The starting design was a 64-residue minibinder with a β-sheet and a helix, and modelling gave it no reliable placement on its target, a corrinoid adenosyltransferase from the PVC group of bacteria.

Target sequence: MPKIFTKTGDKGETGRFDGTRVPKNDPQMEVQGTIDECNSAIGVARAHIDDDQLDSILKNVQSLLLVAGSEVTNVGHDNRLPIITKENITMMEALIDDVEDGLDPLTNFILPAGGKASAHLHVARAASRKVERRLVSLRETSEVNPVLLAYFNRLSDTLFVLARHAAKLSGNKDEIWINPRNAY

Starting binder sequence: GERKIVSKAPVITIRGVVISVAKFDDGKVALYVDGELVEEVDEDDVYEAVKKHVKKVKKELDAQ

This is the structural model for those sequences.
Amino acid sequence: MPKIFTKTGDKGETGRFDGTRVPKNDPQMEVQGTIDECNSAIGVARAHIDDDQLDSILKNVQSLLLVAGSEVTNVGHDNRLPIITKENITMMEALIDDVEDGLDPLTNFILPAGGKASAHLHVARAASRKVERRLVSLRETSEVNPVLLAYFNRLSDTLFVLARHAAKLSGNKDEIWINPRNAY
Amino acid sequence: GERKIVSKAPVITIRGVVISVAKFDDGKVALYVDGELVEEVDEDDVYEAVKKHVKKVKKELDAQ
């Protein structure tokens, strides 16, 4: 088992997939860190989910987030490593369309709540939107696969739908946001 | 010769029924339900094919 503590991170630096050392605020490392944050939030949500279909979809997303992280840091372009594909996006879109068909249409904003699983999926959704912003920033200085960017754009909407689904499975309703001007 | 699989989409489970896809080197995409090939389509038709088979699986499960 490799050592957990190497002390190389103590200087505000971290390693890339190719072994080079960069500052921890390097754009690739910012993307990777935010992907890890998103993935961890999904893991917490799954701990509160018993539904087979929902869990299967989220496990798939977690696996693809590892692929995405590896893809972002693969500066050597090792083509043995998997990348995010259009089929990954298409599968996700079709599954989410099916899930959304079972939800009431929304006419208002909702609060990011609805029980433990739903709330954590909203945390994941926020992190996925941060990943997207970080990828746009990275694109200013590096090549970014357009399919990867499209994936994260779709993922935020996916996590929103899945959060609503998780709330429904837990017996909760969407919590409609009451505009403060109308509350008084 | 025989076609080779160039990518696979992850396995999705609906009440124990496993749905997956595989893309071949000729650009065709095969859909599997519990390991059995149920349809082969061009890339542009994958979205509709997945929706169709998800609905079919749900309908068959509801009939049990």

All structures and binding outcomes described here were computational estimates, and none was measured. Each variant was built from, and compared with, the best design up to that point, called the template. Swaps always refer to the binder.

The first variant combined P10A and V11F in the first strand with E40Y in the fourth, none of which had defined contacts in the unplaced starting design. It was predicted to bind far more tightly and became the template. Ala10 rested against the target's Glu87, Phe11 grazed target Asn60 and Met91, and Tyr40 made no lasting contact. Removing proline may have regularized the strand, but no swap could be credited individually.

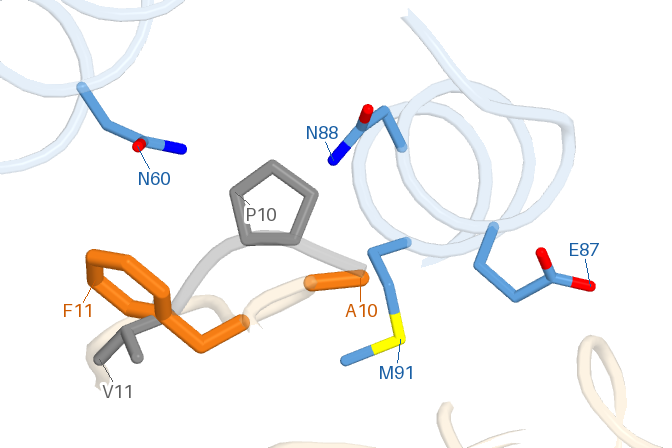
P10A and V11F near target Asn60, Glu87, Asn88 and Met91, with the old binder laid onto the new pose, old side chains in gray, new ones in orange and target residues in blue. Dashes in these pictures mark polar contacts in a single prediction; the text follows the consensus of the predictions, so the two can differ.

V50L lengthened a helix residue that lay against the target's Met91 and Ala94. Predicted affinity decreased. Leu50 met Thr90 and Met91 instead, and the backbone of the binder's Thr13 traded its hydrogen bond to target Gln53 for bonds to Ser56 and Asn60. The larger side chain probably nudged the binder out of its previous fit.

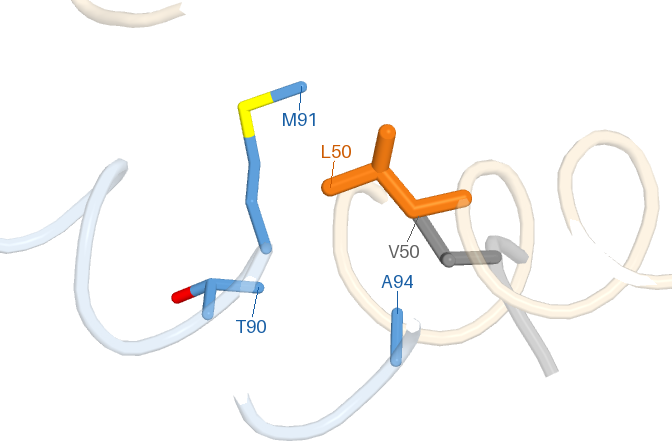
V50L beside target Thr90, Met91 and Ala94.

S7L replaced a first-strand serine that was hydrogen-bonded to the target's Glu87. The swap was predicted to be very harmful, and the binder could no longer be placed reliably. Leucine has no hydroxyl to offer a carboxylate, and its bulk likely suited this polar spot poorly.

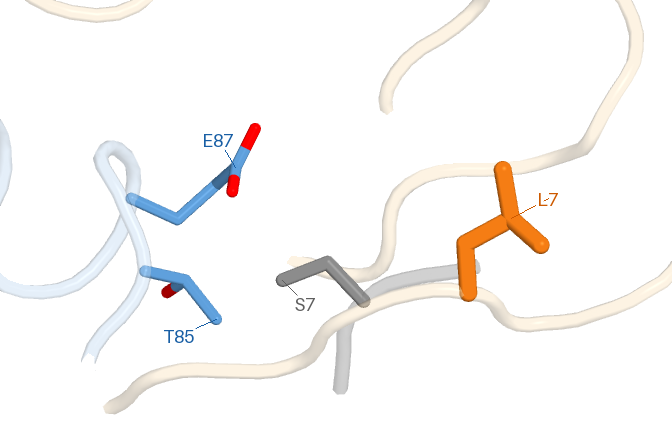
S7L beside target Thr85 and Glu87.

K58Q removed the charge from a helix lysine that leaned on the target's Asp98 and formed a salt bridge with it. The variant scored about level with the template and was not kept. Gln58 only brushed target Gln53, Leu95 and Asp98, while the backbone of binder Ala9 gained a hydrogen bond to target Thr85. The salt bridge seemed dispensable here, or was offset by gains elsewhere.

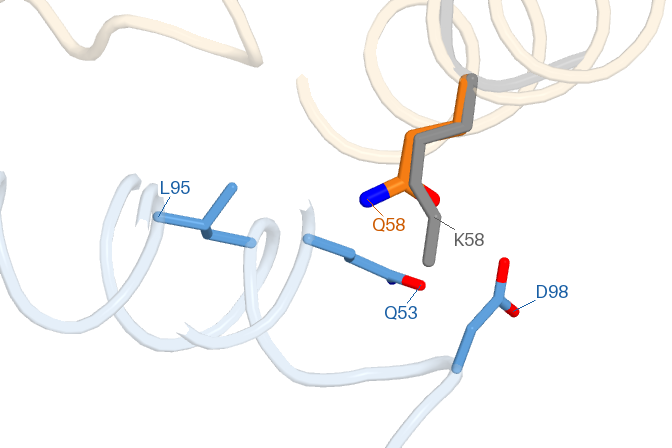
K58Q near target Gln53, Leu95 and Asp98, with the old binder laid onto the new pose.

F11W, I12G and K58L were made together. Phe11 had lightly touched the target's Asn60 and Met91, Ile12 had nestled against Met91 and Leu95, and Lys58 had paired with Asp98. This variant was predicted to bind more weakly. Trp11 lay against Asn60, Gly12 just reached the same residue, and Leu58 moved to Gln53. Losing the isoleucine's hydrophobic contact was a plausible cause, though it was not tested alone.

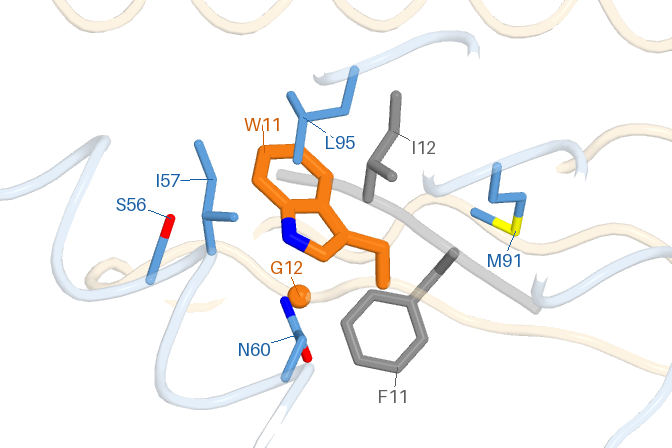
F11W and I12G near target Ser56, Ile57, Asn60, Met91 and Leu95.

Next came S7H, A9H and V21W. Ser7 had bonded to the target's Glu87, Ala9 had skimmed Asn88, and Val21, in the second strand, had sat against Glu87 and Met91. Predicted affinity decreased sharply, and no dependable pose emerged. Putting rings in place of three small side chains may have crowded the sheet away from the target helix.

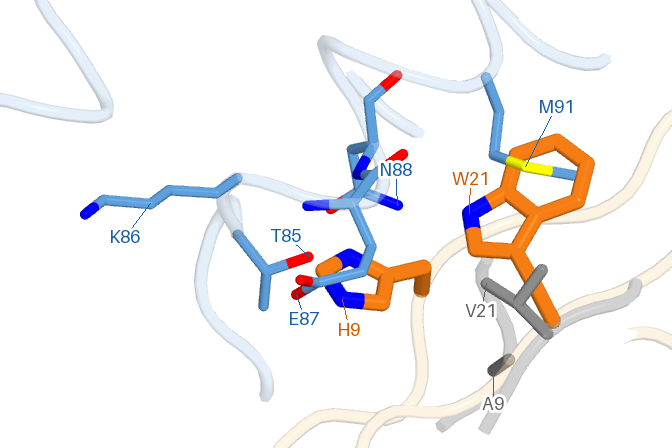
V21W and A9H near target Thr85, Lys86, Glu87, Asn88 and Met91, with the variant laid onto the template's pose.

S7D put a carboxylate in place of the hydroxyl that bonded to the target's Glu87. It scored below the template. The binder still docked, but Asp7 sat close to the like charge of Glu87, so a hydrogen bond had apparently been exchanged for repulsion.

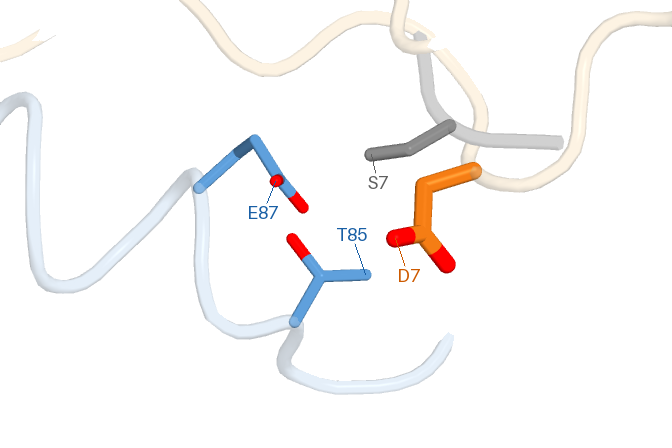
S7D beside target Thr85 and Glu87.

Another variant carried A10M, F11L and the loop swap I14Y. Ala10 had rested on the target's Glu87, while Phe11 had been in faint contact with Asn60 and Met91, and Ile14 with Gln53 and Leu95. The combination was predicted to be harmful. Met10 only grazed Asn88 and Met91, and Tyr14 lay against Gln53. Leu11 took up Met91 and Leu95 as the binder's Ile12 lost them, so that hydrophobic contact seemed to have been transferred rather than added.

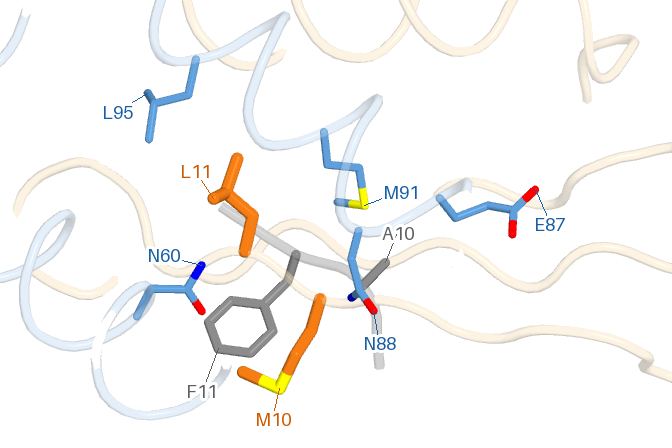
F11L and A10M near target Asn60, Glu87, Asn88, Met91 and Leu95.

S7N, I19L and K51H altered both sheet and helix. Ser7 had bonded to the target's Glu87, Ile19 had just reached Met91, and Lys51 had lain along Ala94 and Asp97, forming a salt bridge with the latter. The variant was predicted to bind far more weakly and had no settled placement. Histidine is shorter than lysine and mostly neutral, so it probably could not keep the bridge, although losing Ser7 might have been enough by itself.

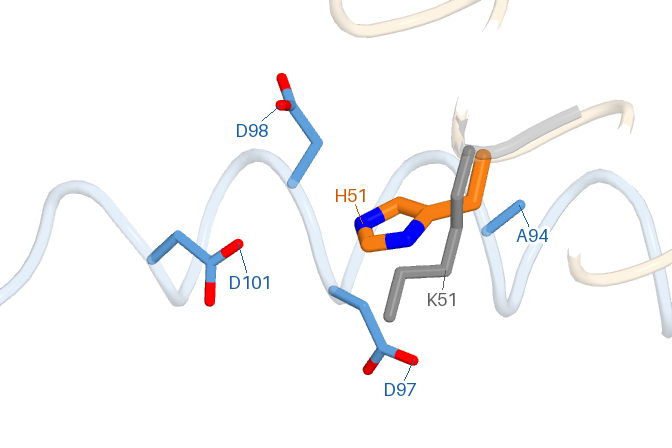
K51H near target Ala94, Asp97, Asp98 and Asp101.

F11I exchanged the ring that brushed the target's Asn60 and Met91 for a branched aliphatic group. The swap was predicted to be harmless, with no clear gain, and the template stood. Like Leu11 before it, Ile11 settled on Met91 and Leu95 while the binder's Ile12 left them. The two neighbors appeared to be alternative occupants of one hydrophobic patch.

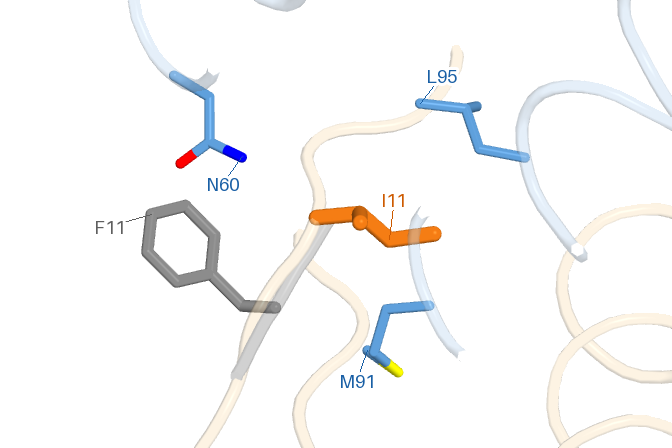
F11I near target Asn60, Met91 and Leu95.

F11Y, I12V and K51R were then combined. Phe11 had been marginal at the target's Asn60 and Met91, Ile12 had covered Met91 and Leu95, and Lys51 had contacted Ala94 and paired with Asp97. Predicted affinity increased, and this variant became the template. Tyr11 hydrogen-bonded to Asn60, Val12 kept the hydrophobic patch, and Arg51 lay along Ala94 and Asp97 while reaching Asp101 for a salt bridge. The binder's Lys55 also gained a bridge to Asp98. Better pairing with this acidic stretch may have helped, but the swaps were not separated.

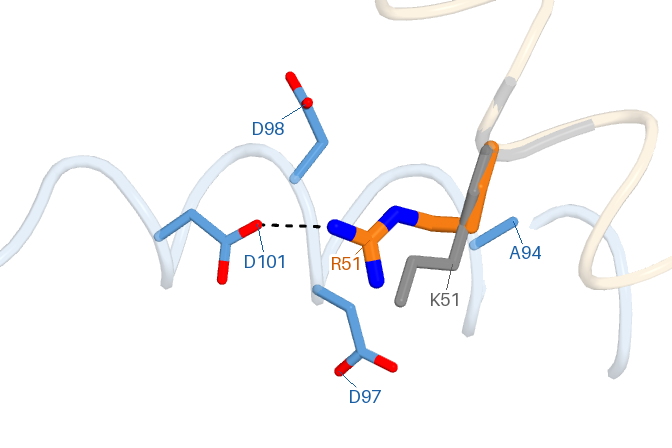
K51R near target Ala94, Asp97, Asp98 and Asp101.

V46E introduced a charge at a helix position that rested on the target's Thr90. The variant scored far below the template, and its position on the target became uncertain. A glutamate here would be expected to give up nonpolar contact, be costly to bury and add negative charge to a face already rich in it.

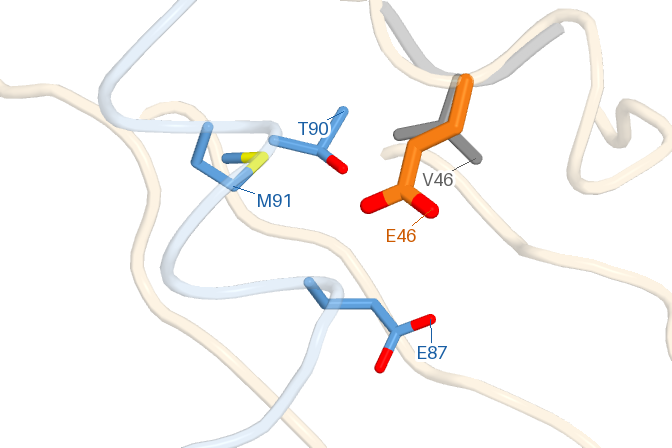
V46E near target Glu87, Thr90 and Met91, with the variant laid onto the template's pose.

Y11F removed the hydroxyl from the tyrosine that lay against the target's Asn60 and hydrogen-bonded to it. The variant was predicted to bind much more tightly and became the template. The pose shifted, and Phe11 settled onto target Met91, Ala94 and Leu95, while binder Val12 left that patch. The binder's Ser7 gained a hydrogen bond to Thr85, Ala9 took over from Ala10 at Glu87, and Thr13 met Asp98. Without its hydroxyl, the ring was presumably easier to bury. Phe11 had not sat this way alongside Ile12 and Lys51, so the benefit probably also depended on one or both of the retained swaps, I12V and K51R.

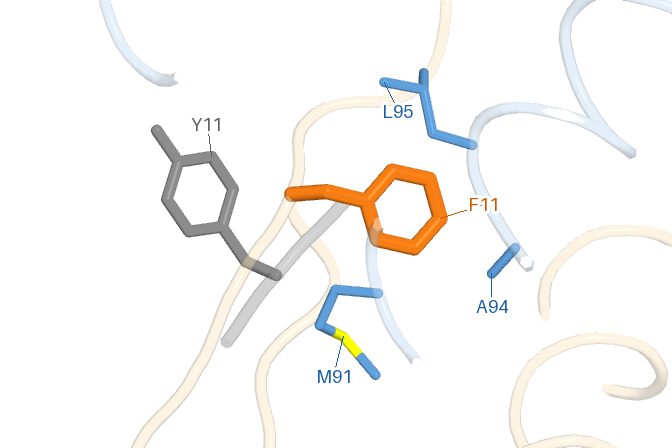
Y11F near target Met91, Ala94 and Leu95, with the old binder laid onto the new pose.

A9I, A10Y and R51I followed. In the shifted pose, Ala9 had sat against the target's Glu87, Ala10 had grazed Met91, and Arg51 had formed a salt bridge with Asp97. Together the swaps were predicted to be very harmful, leaving no trustworthy pose. Added bulk on the strand, the loss of the helix's positive charge, or both could have been responsible.

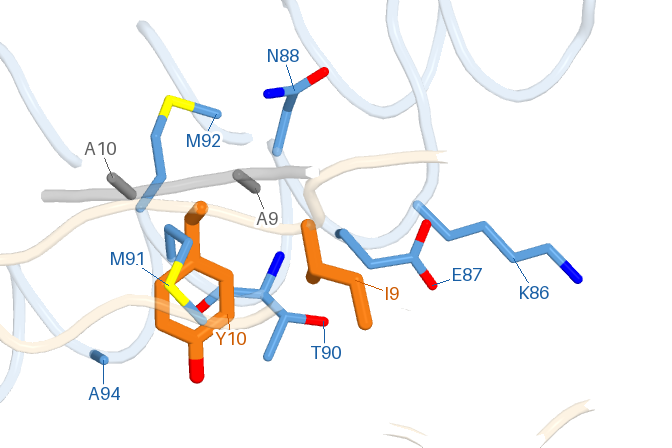
A10Y and A9I near target Lys86, Glu87, Asn88, Thr90, Met91, Met92 and Ala94, with the variant laid onto the template's pose.

S7H, A9M and V54K replaced three compact residues. Ser7 had been hydrogen-bonded to the target's Thr85 and Glu87, Ala9 had adjoined Glu87, and Val54 on the helix had touched Asp98. Predicted affinity decreased steeply, and the complex could not be modelled with confidence. Lysine might have complemented Asp98, but any such gain was probably outweighed by lost hydrogen bonds or crowding.

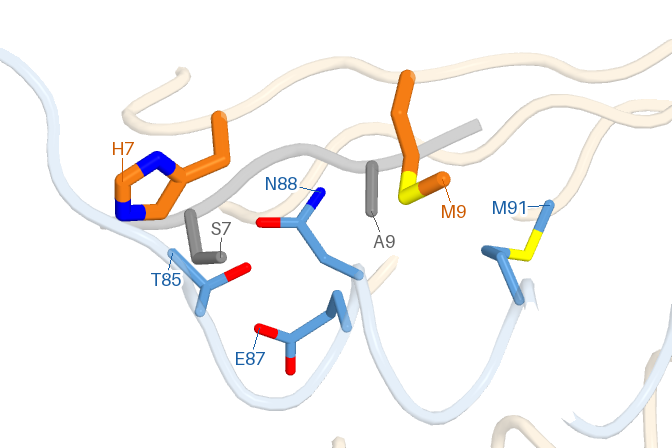
A9M and S7H near target Thr85, Glu87, Asn88 and Met91.

D45N neutralized a helix aspartate that had no persistent contact with the target. Predicted affinity was essentially unchanged, and the swap was not kept. Asn45 likewise stayed clear of the target, which likely explained the indifference. The binder's Lys58 lost a hydrogen bond to the backbone of target Asp98, at no evident cost.

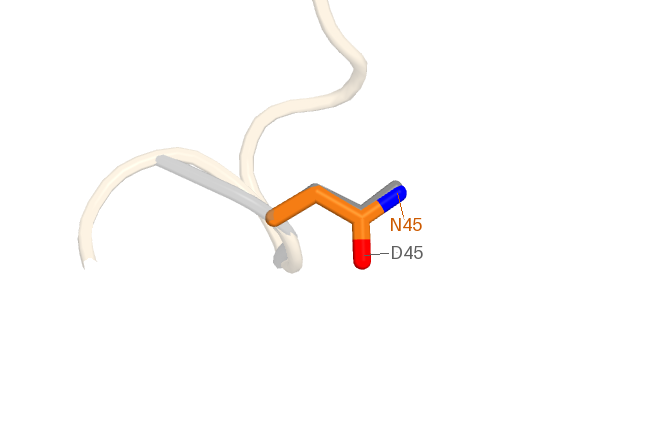
D45N, with no target residue close enough to be drawn.

The best design overall was the Y11F variant, which differed from the start by P10A, V11F, I12V, E40Y and K51R. It had a confidently modelled interface and was predicted to bind far more tightly than the starting design.

Final binder sequence: GERKIVSKAAFVTIRGVVISVAKFDDGKVALYVDGELVEYVDEDDVYEAVRKHVKKVKKELDAQ

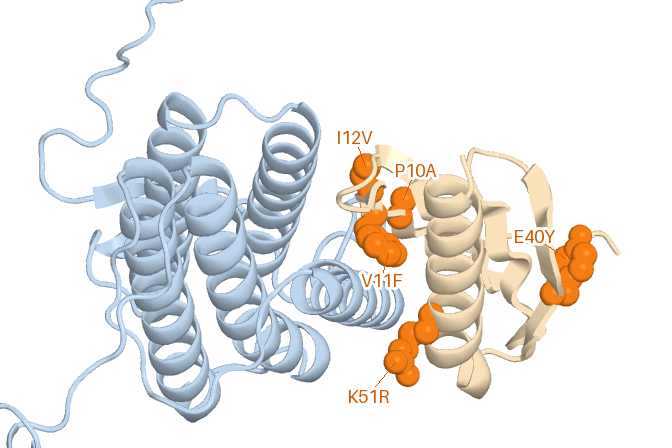
The whole final complex, with the target in pale blue, the binder in pale orange and side chains that differ from the start as orange spheres.

The predictions favored a binder that covered the target helix running from Glu87 to Asp101, with nonpolar side chains in the middle and polar partners at either end. The target's Met91, Ala94 and Leu95 were best served by phenylalanine at binder position 11, in a design that also carried Val12 and Arg51. Around it, the binder's Val21 met Glu87 and Met91, Val46 met Thr90, and Val54 met Asp98, while Ile14 reached Val99 and His165 and hydrogen-bonded through its backbone to Asp98.

At one end, the models favored a small hydroxyl-bearing residue, binder Ser7, for target Thr85 and Glu87, with Ala9 alongside and Lys23 supplying a salt bridge. At the other, target Asp97 accepted a hydrogen bond from binder Tyr47 and a salt bridge from Arg51. Binder Lys58 paired with Asp98 and Asp101, although glutamine had been tolerated there in an earlier pose.

The predictions disfavored leucine or aspartate at binder position 7, glutamate at 46 and, in the earlier pose, leucine at 50. Tyrosine at 11 scored far below phenylalanine in an otherwise identical design, despite its hydrogen bond. Bulky residues at 9, 10 and 21, and loss of the positive charge at 51, also accompanied weaker predicted binding, but were only tried together with other swaps.